# Binder contacts with an AMMECR1 domain-containing protein

The target was an AMMECR1 domain-containing protein from Euphyllophyta, possibly a single domain of it.

Target sequence: MVSANKEMVVYCFDTLVSYYNNEEVPPPAFDDGQHPLFVTWKKAVNGGEPRLRGCIGTLEARWLVNGFKDYALNSALRDRRFPPIHAKELPSLECTVSVLTDYETGDNHLDWEVCVSSFWMLPCS

Starting minibinder: QPPLKKVKEVLVDVDEETNTAILTLIDEDGNEREVRLPVPSVKDAPENALKYALEALAIVRAQ

Computed backbone of the complex, before any changes:
Amino acid sequence: MVSANKEMVVYCFDTLVSYYNNEEVPPPAFDDGQHPLFVTWKKAVNGGEPRLRGCIGTLEARWLVNGFKDYALNSALRDRRFPPIHAKELPSLECTVSVLTDYETGDNHLDWEVCVSSFWMLPCS
Amino acid sequence: QPPLKKVKEVLVDVDEETNTAILTLIDEDGNEREVRLPVPSVKDAPENALKYALEALAIVRAQ
């Protein structure tokens, strides 16, 4: 059973960092699978509450490795409601991943599970 | 408005003044539909993006 985890969040950060460095993303440390998913970026400014900075996802089942790669960039760079995230913002970002583990959209939404994992780029020291 | 085709992508935003999640559903042809959902707390709306996306889709399909 696939569940949202730290390695997925790390892969989203790695994808964004690799994009800024014009490098290939390091290989993922999580098992692949086909699921709907979301990537959410929040940014903290001057010690304030983190605020939404980008949030795009898909209700189509996507292979998670390519899906997180695509949506880490979509949510960071292509969320038209916000300016693209710049590399200088990385230390202020929190990333949350969301994965649907039972993809059934009928009247019984209780047949599905949403799992989330959130991390900051620079863990508390 | 024409019915949405298969939804491929969803954007999630929040309105803190009205405690509202704002979902933009985008179908395979790029057609868009906005759904606004009252939520108990906008603080948690992005973490619940999948849940709200599914609710928004159900609302659009019921129309």

All structures and effects on binding were computed, and none was tested experimentally.

## The binder's helices and adjoining loops

The first step, Lys43Asn, replaced a lysine in the binder's first helix that made a salt bridge with target Glu49 and a backbone hydrogen bond to target Lys42. Set against the starting design, the variant was predicted to bind better and became the working design. Asn43 only grazed target Lys42 and Pro50, so the contacts did not explain the gain.

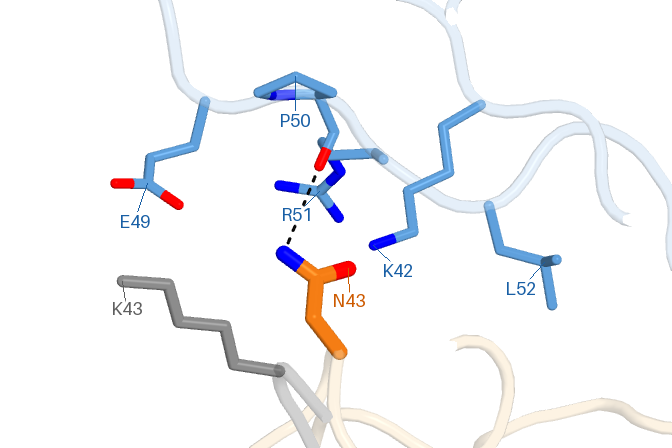
Lys43Asn, with the old side chain gray, the new one orange, and target residues including Lys42, Glu49 and Pro50 blue. Each close-up shows one of several predicted models, with close polar atoms joined by dashes; the text counts only contacts that most of the models share.

Leu50Arg changed a second-helix residue that lay against target Phe38, Ser98, Val99, Leu100 and Trp112. According to the prediction, it made the binder far worse at holding the target. Arg50 kept only target Leu100, probably because a charged group suited this largely nonpolar patch poorly.

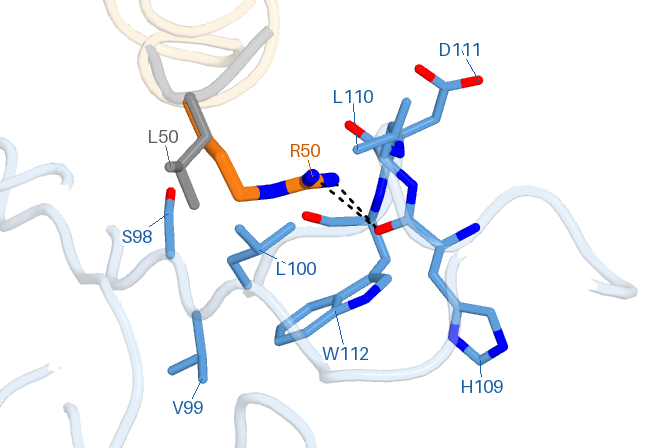
Leu50Arg beside target Ser98, Val99, Leu100 and Trp112.

Pro46Val replaced a first-helix proline that touched target Lys42 and hydrogen-bonded through its backbone to target Thr40. The result was a looser predicted binder than the working design. Val46 touched both residues, but the hydrogen bond disappeared, as did binder Glu47's salt bridge to target Lys42. Those polar losses may have outweighed the added packing.

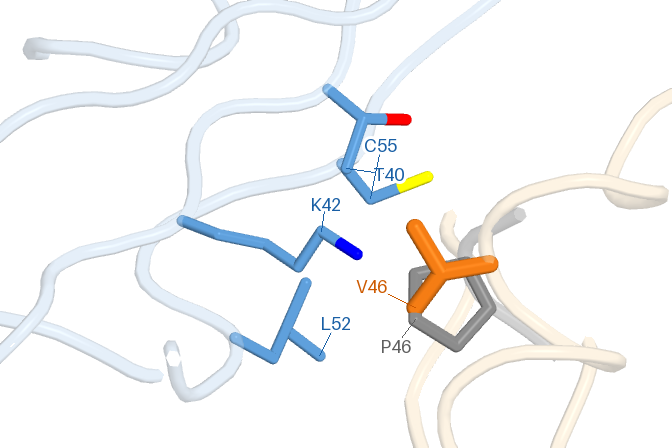
Pro46Val beside target Thr40, Lys42 and Leu52.

Leu50Val shortened the binder side chain facing the target's Phe38 patch. The computed outcome was no real change in binding, and leucine stayed. Val50 kept the same partners except target Val99, suggesting that leucine's full reach was unnecessary.

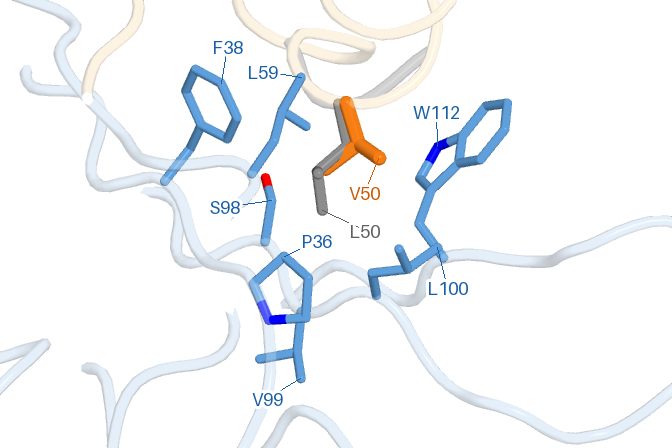
Leu50Val beside target Phe38, Ser98, Leu100 and Trp112.

Lys6Ile, Glu16Phe, Ala49Ile and Leu50Phe came together. Binder loop residues Lys6 and Glu16 had formed salt bridges with target Glu60 and Arg51, respectively, while helical Ala49 and Leu50 touched target Phe38. With these edits in place, the target was predicted to be engaged far worse. Both bridges vanished, along with that from binder Asp13 to target Arg81, although Phe50 spread over more of the target. Lost charge pairing or crowding could have contributed, but no edit was isolated.

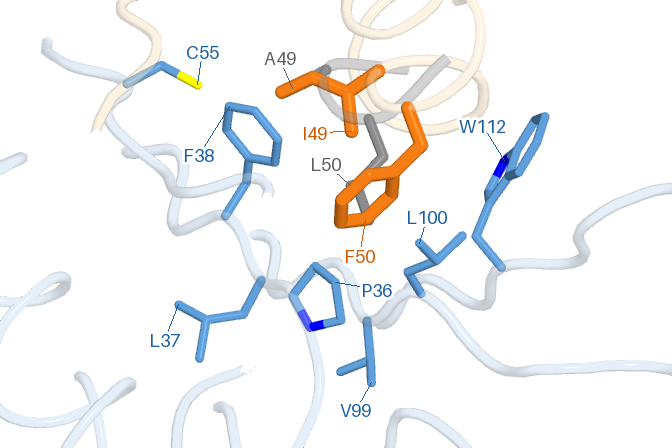
Leu50Phe and Ala49Ile beside target Pro36, Phe38 and Leu100.

## The binder's strands and the polar rim

Glu9Leu altered a first-strand residue that rested against target Ile56 and Tyr71 and hydrogen-bonded to the tyrosine. Predicted binding deteriorated sharply. The variant could not be placed reliably on the target, leaving the cause unresolved.

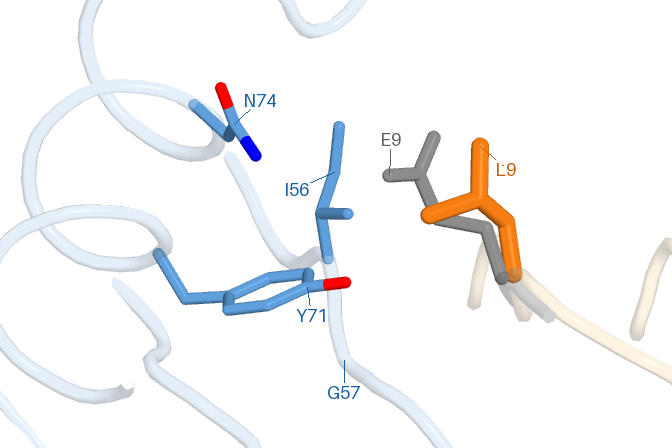
Glu9Leu with target Ile56, Gly57 and Tyr71.

Glu47Arg reversed the charge of the first-helix residue paired with target Lys42. Compared with the working design, the variant had inferior predicted binding. Arg47 lost the salt bridge and merely brushed target Ser98, Val114 and Val116, consistent with the target lysine favoring an acidic partner.

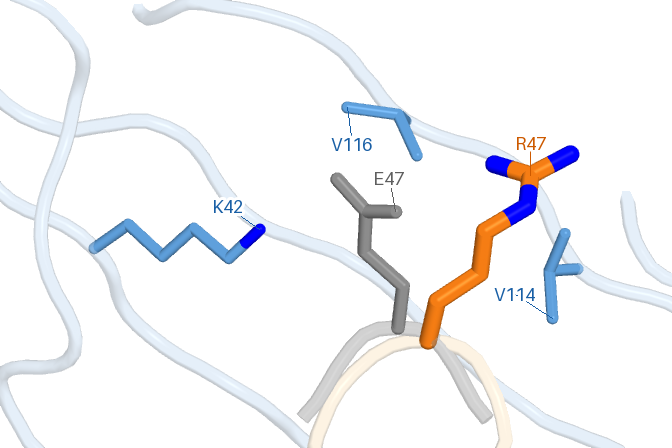
Glu47Arg beside target Lys42, Val114 and Val116.

Thr24Tyr enlarged a second-strand residue that scarcely reached target Arg80. The prediction left the binder about as good at holding the target, and threonine was retained. Tyr24 only skimmed target Arg80 and Arg81, suggesting a peripheral position. Elsewhere, binder Leu11 gained contact with target Arg80, while binder Glu9 lost its hydrogen bond to target Tyr71.

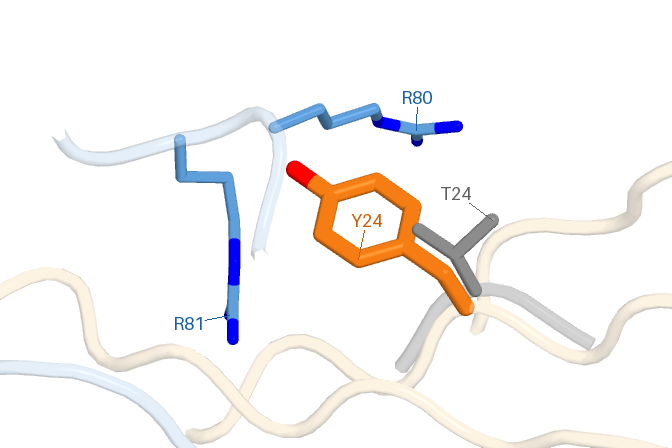
Thr24Tyr beside target Arg80 and Arg81.

The next step combined Val7Leu, Lys8His, Glu47Val and Lys51Phe. Binder Val7 had grazed target Glu60 from a loop, and the backbone of binder Lys8 had bonded to target Thr58. In the helices, Glu47 had paired with target Lys42 and Lys51 had leaned on target Trp112. The combination gave a far looser predicted binder. No dependable bound arrangement emerged, so the loss could not be traced to any edit or contact.

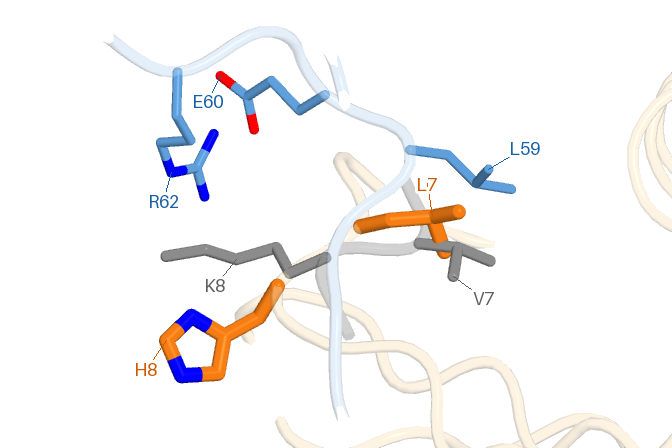
Lys8His and Val7Leu with target Leu59, Glu60 and Arg62.

## The surface around target Phe38 and Leu59

Val10Met changed a first-strand residue that nestled against target Phe38 and Leu59 and paired, backbone to backbone, with target Gly57. The modeled outcome was a large loss of binding. Met10 retained all these contacts, so they offered no explanation. Valine's compact, branched shape, which favors strands, may have fitted better than a long, flexible chain.

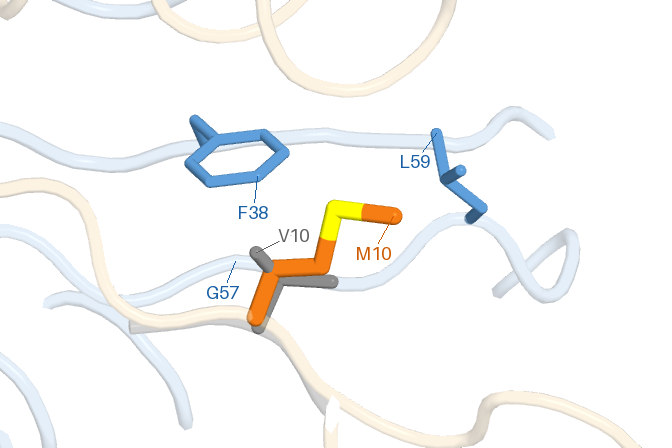
Val10Met beside target Phe38, Gly57 and Leu59.

Asp13Pro, Glu32Val, Leu50Phe and Leu54Phe were applied together. Binder strand residues Asp13 and Glu32 had paired with target Arg81 and Arg80, respectively. In the second helix, Leu50 had covered the target's Phe38 patch and Leu54 had touched target Leu59. With this set in place, predicted engagement was far worse. The phenylalanines reached additional target residues, but both arginine salt bridges were lost, as was binder Glu47's bridge to target Lys42. Broader nonpolar contact apparently did not compensate, and proline may also have disturbed the strand.

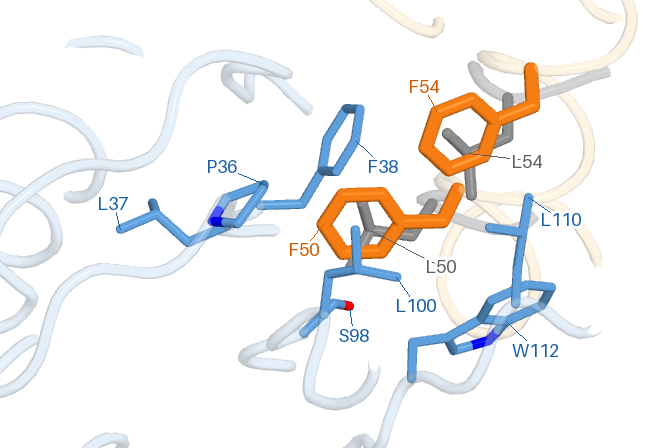
Leu50Phe and Leu54Phe beside target Phe38, Leu100, Leu110 and Trp112.

Another step joined Leu11Asp, Val14Tyr, Glu47Asp and Leu57Val. In the binder's first strand, Leu11 had contacted target Ile56 and Val14 had grazed target Leu52. In its helices, Glu47 had bridged to target Lys42 and Leu57 had met target Leu59. Computed binding deteriorated greatly. Asp11 still lay against target Ile56, Tyr14 remained marginal, Asp47 made no salt bridge, and Val57 hardly reached target Leu59. Placing a charge against isoleucine was one plausible cost among several that could not be separated.

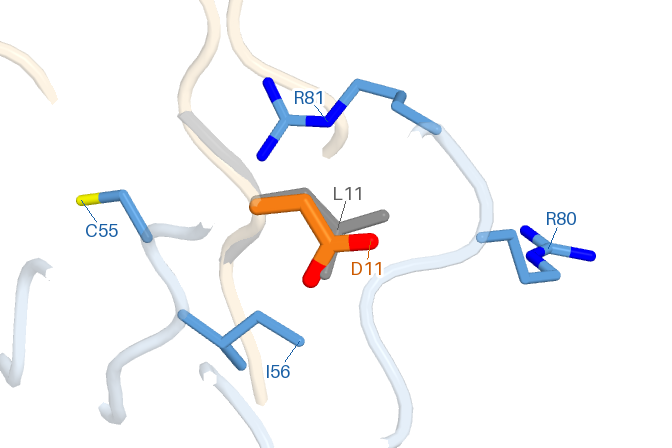
Leu11Asp beside target Ile56, Arg80 and Arg81.

Leu11Met, Asn48Tyr, Lys51Gln and Ala53Gly followed. Binder Leu11 had touched target Ile56, and binder Ala53 had sat against target Phe38 and Leu59. Target Trp112 had met binder Lys51 and, faintly, the binder's loop residue Asn48. Set against the working design, the variant was predicted to be far inferior. Met11 added contact with target Arg80, but Tyr48 found no stable partner, Gln51 left target Trp112, and Gly53 lost target Phe38. Thinner packing and glycine's tendency to loosen helices were possible causes.

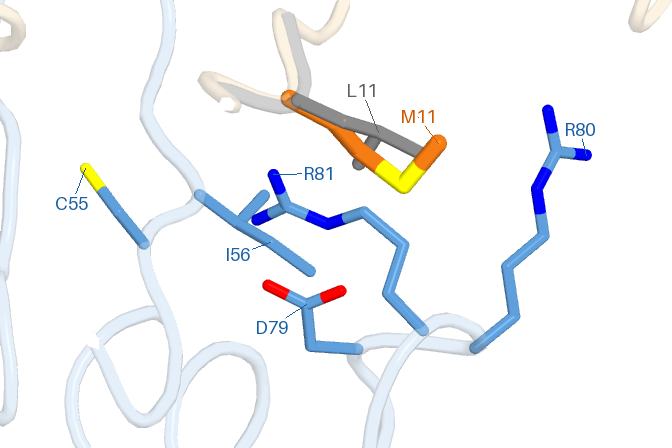
Leu11Met beside target Ile56, Asp79 and Arg80.

Leu50Ala cut back the binder leucine that touched target Phe38, Ser98, Val99, Leu100 and Trp112. According to the prediction, the binder held the target better, and the edit joined Lys43Asn in the working design. Ala50 touched only target Phe38 and Leu100, so the extent of contact did not explain the gain. Alanine favors helices and may have seated more easily than either leucine or the branched valine.

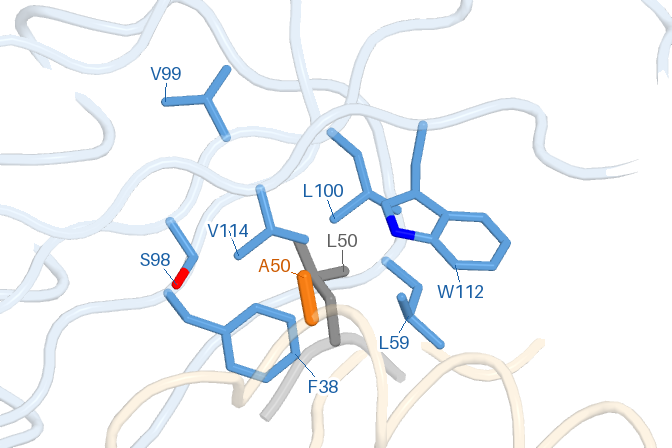
Leu50Ala beside target Phe38, Ser98, Leu100 and Trp112.

Leu54Arg replaced a second-helix leucine that now rested on target Leu100 and Trp112. The resulting binder was predicted to be about as tight as the working design and was not adopted. Arg54 lay along target Leu100 and Leu110 and hydrogen-bonded to the latter's backbone. This may have balanced the loss of hydrogen bonds from binder Glu9 to target Tyr71 and from binder Asn43 to target Pro50.

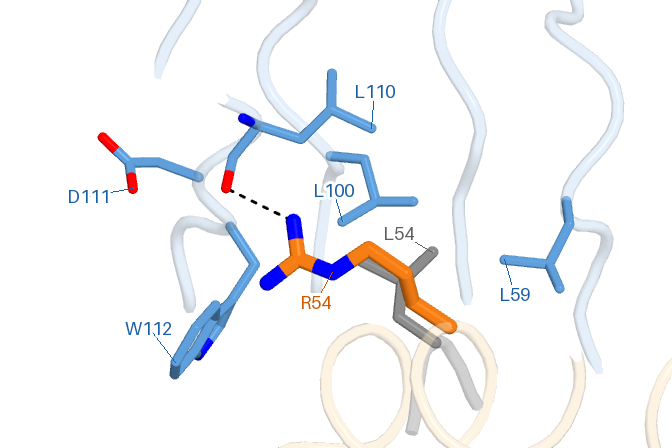
Leu54Arg beside target Leu100, Leu110 and Trp112.

## The paired strand and the helical face

Val12Ala trimmed a first-strand residue that touched target Phe38 and Cys55 and made backbone hydrogen bonds to target Cys55 and Arg81. The predicted outcome was a large loss of binding. Ala12 preserved the hydrogen bonds but no longer reached target Phe38, suggesting that strand pairing needed the support of a side chain against the aromatic ring.

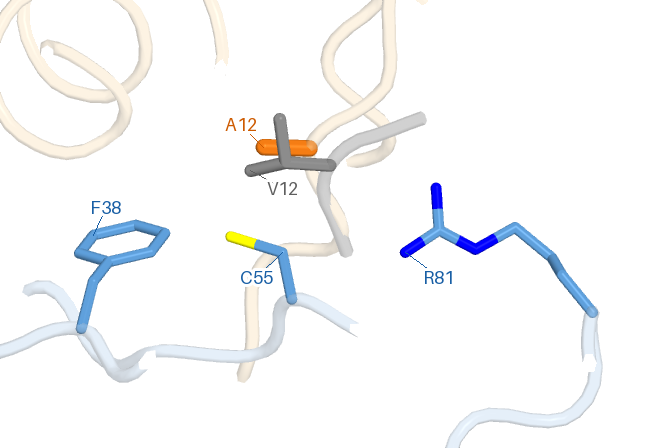
Val12Ala beside target Phe38, Cys55 and Arg81.

Val7Lys put a charge at a binder loop position that lightly touched target Leu59 and Glu60. With it in place, modeled engagement was far worse. Lys7 only brushed target Glu60 and Arg62, while binder Lys6 lost its salt bridge to target Glu60 and binder Glu9 lost contact with target Ile56. The edit may have unsettled its neighbors.

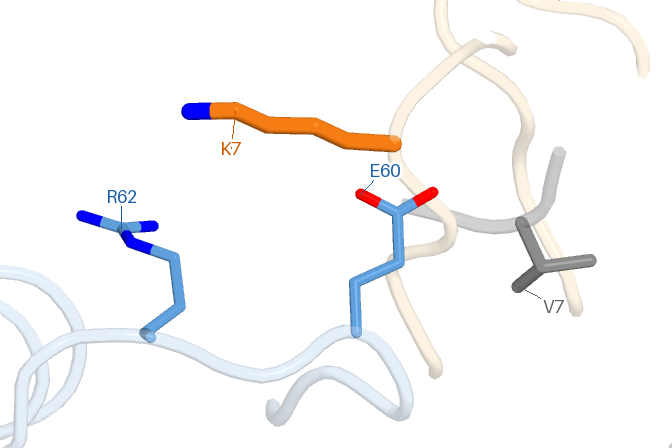
Val7Lys near target Glu60 and Arg62, with the old binder overlaid on the new pose.

Lys8Arg, Glu32Tyr, Ala50Val and Ala53Ser were tried together. Binder Lys8 had contacted target Thr58 and Glu60, binder Glu32 had paired with target Arg80, and both alanines had touched target Phe38. Predicted binding deteriorated markedly. Arg8 kept only the backbone bond to target Thr58, and Tyr32 had no lasting contact. Val50 traded target Leu100 for Trp112, and Ser53 lost target Phe38. The missing salt bridge and a hydroxyl on a nonpolar surface were plausible costs, though neither was tested alone.

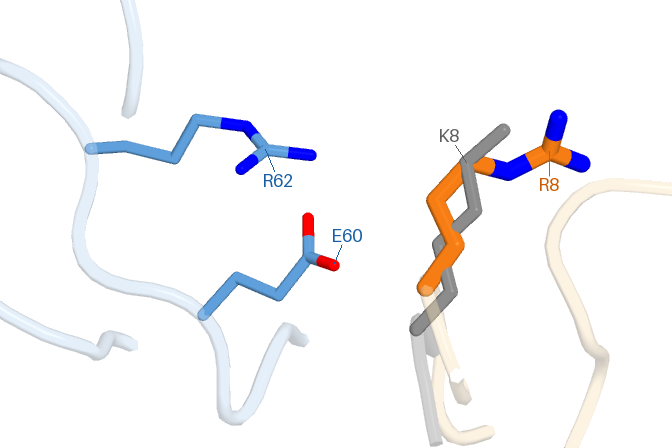
Lys8Arg beside target Glu60 and Arg62.

Glu9Met, Pro46Leu, Glu47Asp and Leu54Arg spanned the first strand and both helices. Binder Glu9 had contacted target Ile56 and Tyr71, and Pro46 had met target Thr40 and Leu52. Binder Glu47 had paired with target Lys42 while lying near the like-charged target Glu94, and Leu54 had touched target Leu100 and Trp112. Set against the working design, the variant showed superior predicted binding, and all four edits were kept.

Met9 lay against target Ile56. Leu46 kept the backbone bond to target Thr40 while fitting against target Thr40, Lys42 and Leu52. Asp47 held the salt bridge without the close approach to target Glu94, and Arg54 touched target Leu100. Elsewhere, binder Lys8 gained a salt bridge to target Glu60, and binder Asn43 and Ala50 gained hydrogen bonds to target Lys42 and Ser98, respectively. Fuller packing and reduced repulsion may have helped, but the gain belonged to the combination.

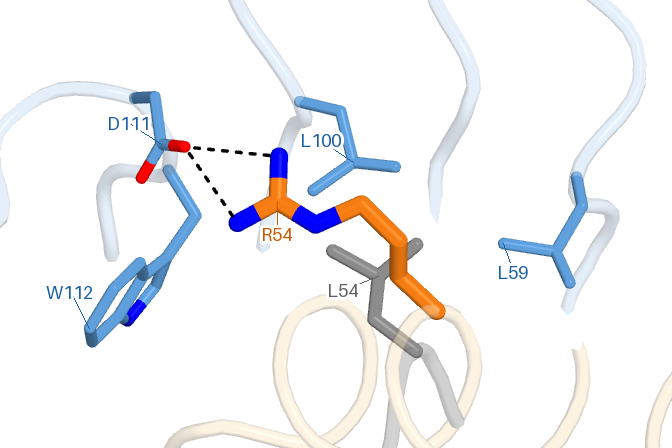
Leu54Arg beside target Leu59, Leu100, Asp111 and Trp112.

## The interface as a whole

The best design carried Glu9Met, Lys43Asn, Pro46Leu, Glu47Asp, Leu50Ala and Leu54Arg. It was predicted to bind far better than the start, with a confidently modeled interface.

Final sequence: QPPLKKVKMVLVDVDEETNTAILTLIDEDGNEREVRLPVPSVNDALDNAAKYAREALAIVRAQ

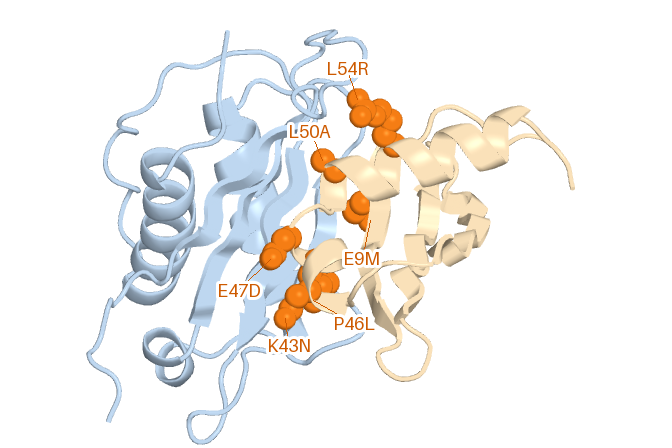
The final complex, with the target pale blue, the binder pale orange, and side chains that differ from the start as orange spheres.

The predictions favored a binder strand paired with the backbone of target Cys55 and Gly57, with valines at binder positions 10 and 12 against target Phe38. Methionine at the first or alanine at the second was very costly. On the binder's second helix they favored small nonpolar residues facing that same ring: alanine at 50 and, on the weaker evidence of combined edits, at 49 and 53. Arginine was tolerated at binder position 54 but strongly disfavored at 50.

Around this core, the favored designs offered complementary charges, with binder Lys6 and Lys8 near target Glu60 and acids at binder positions 13, 16, 32 and 47 facing target Arg81, Arg51, Arg80 and Lys42, respectively. Asparagine was preferred to lysine at binder position 43. Binder Met9 and Leu46 were supported only in combination, and because Leu9 and Val46 each lowered predicted binding, hydrophobicity alone was a poor guide there. The predictions argued against positive charge at binder positions 7 and 47, and against giving up salt bridges at the rim while adding bulk at the center.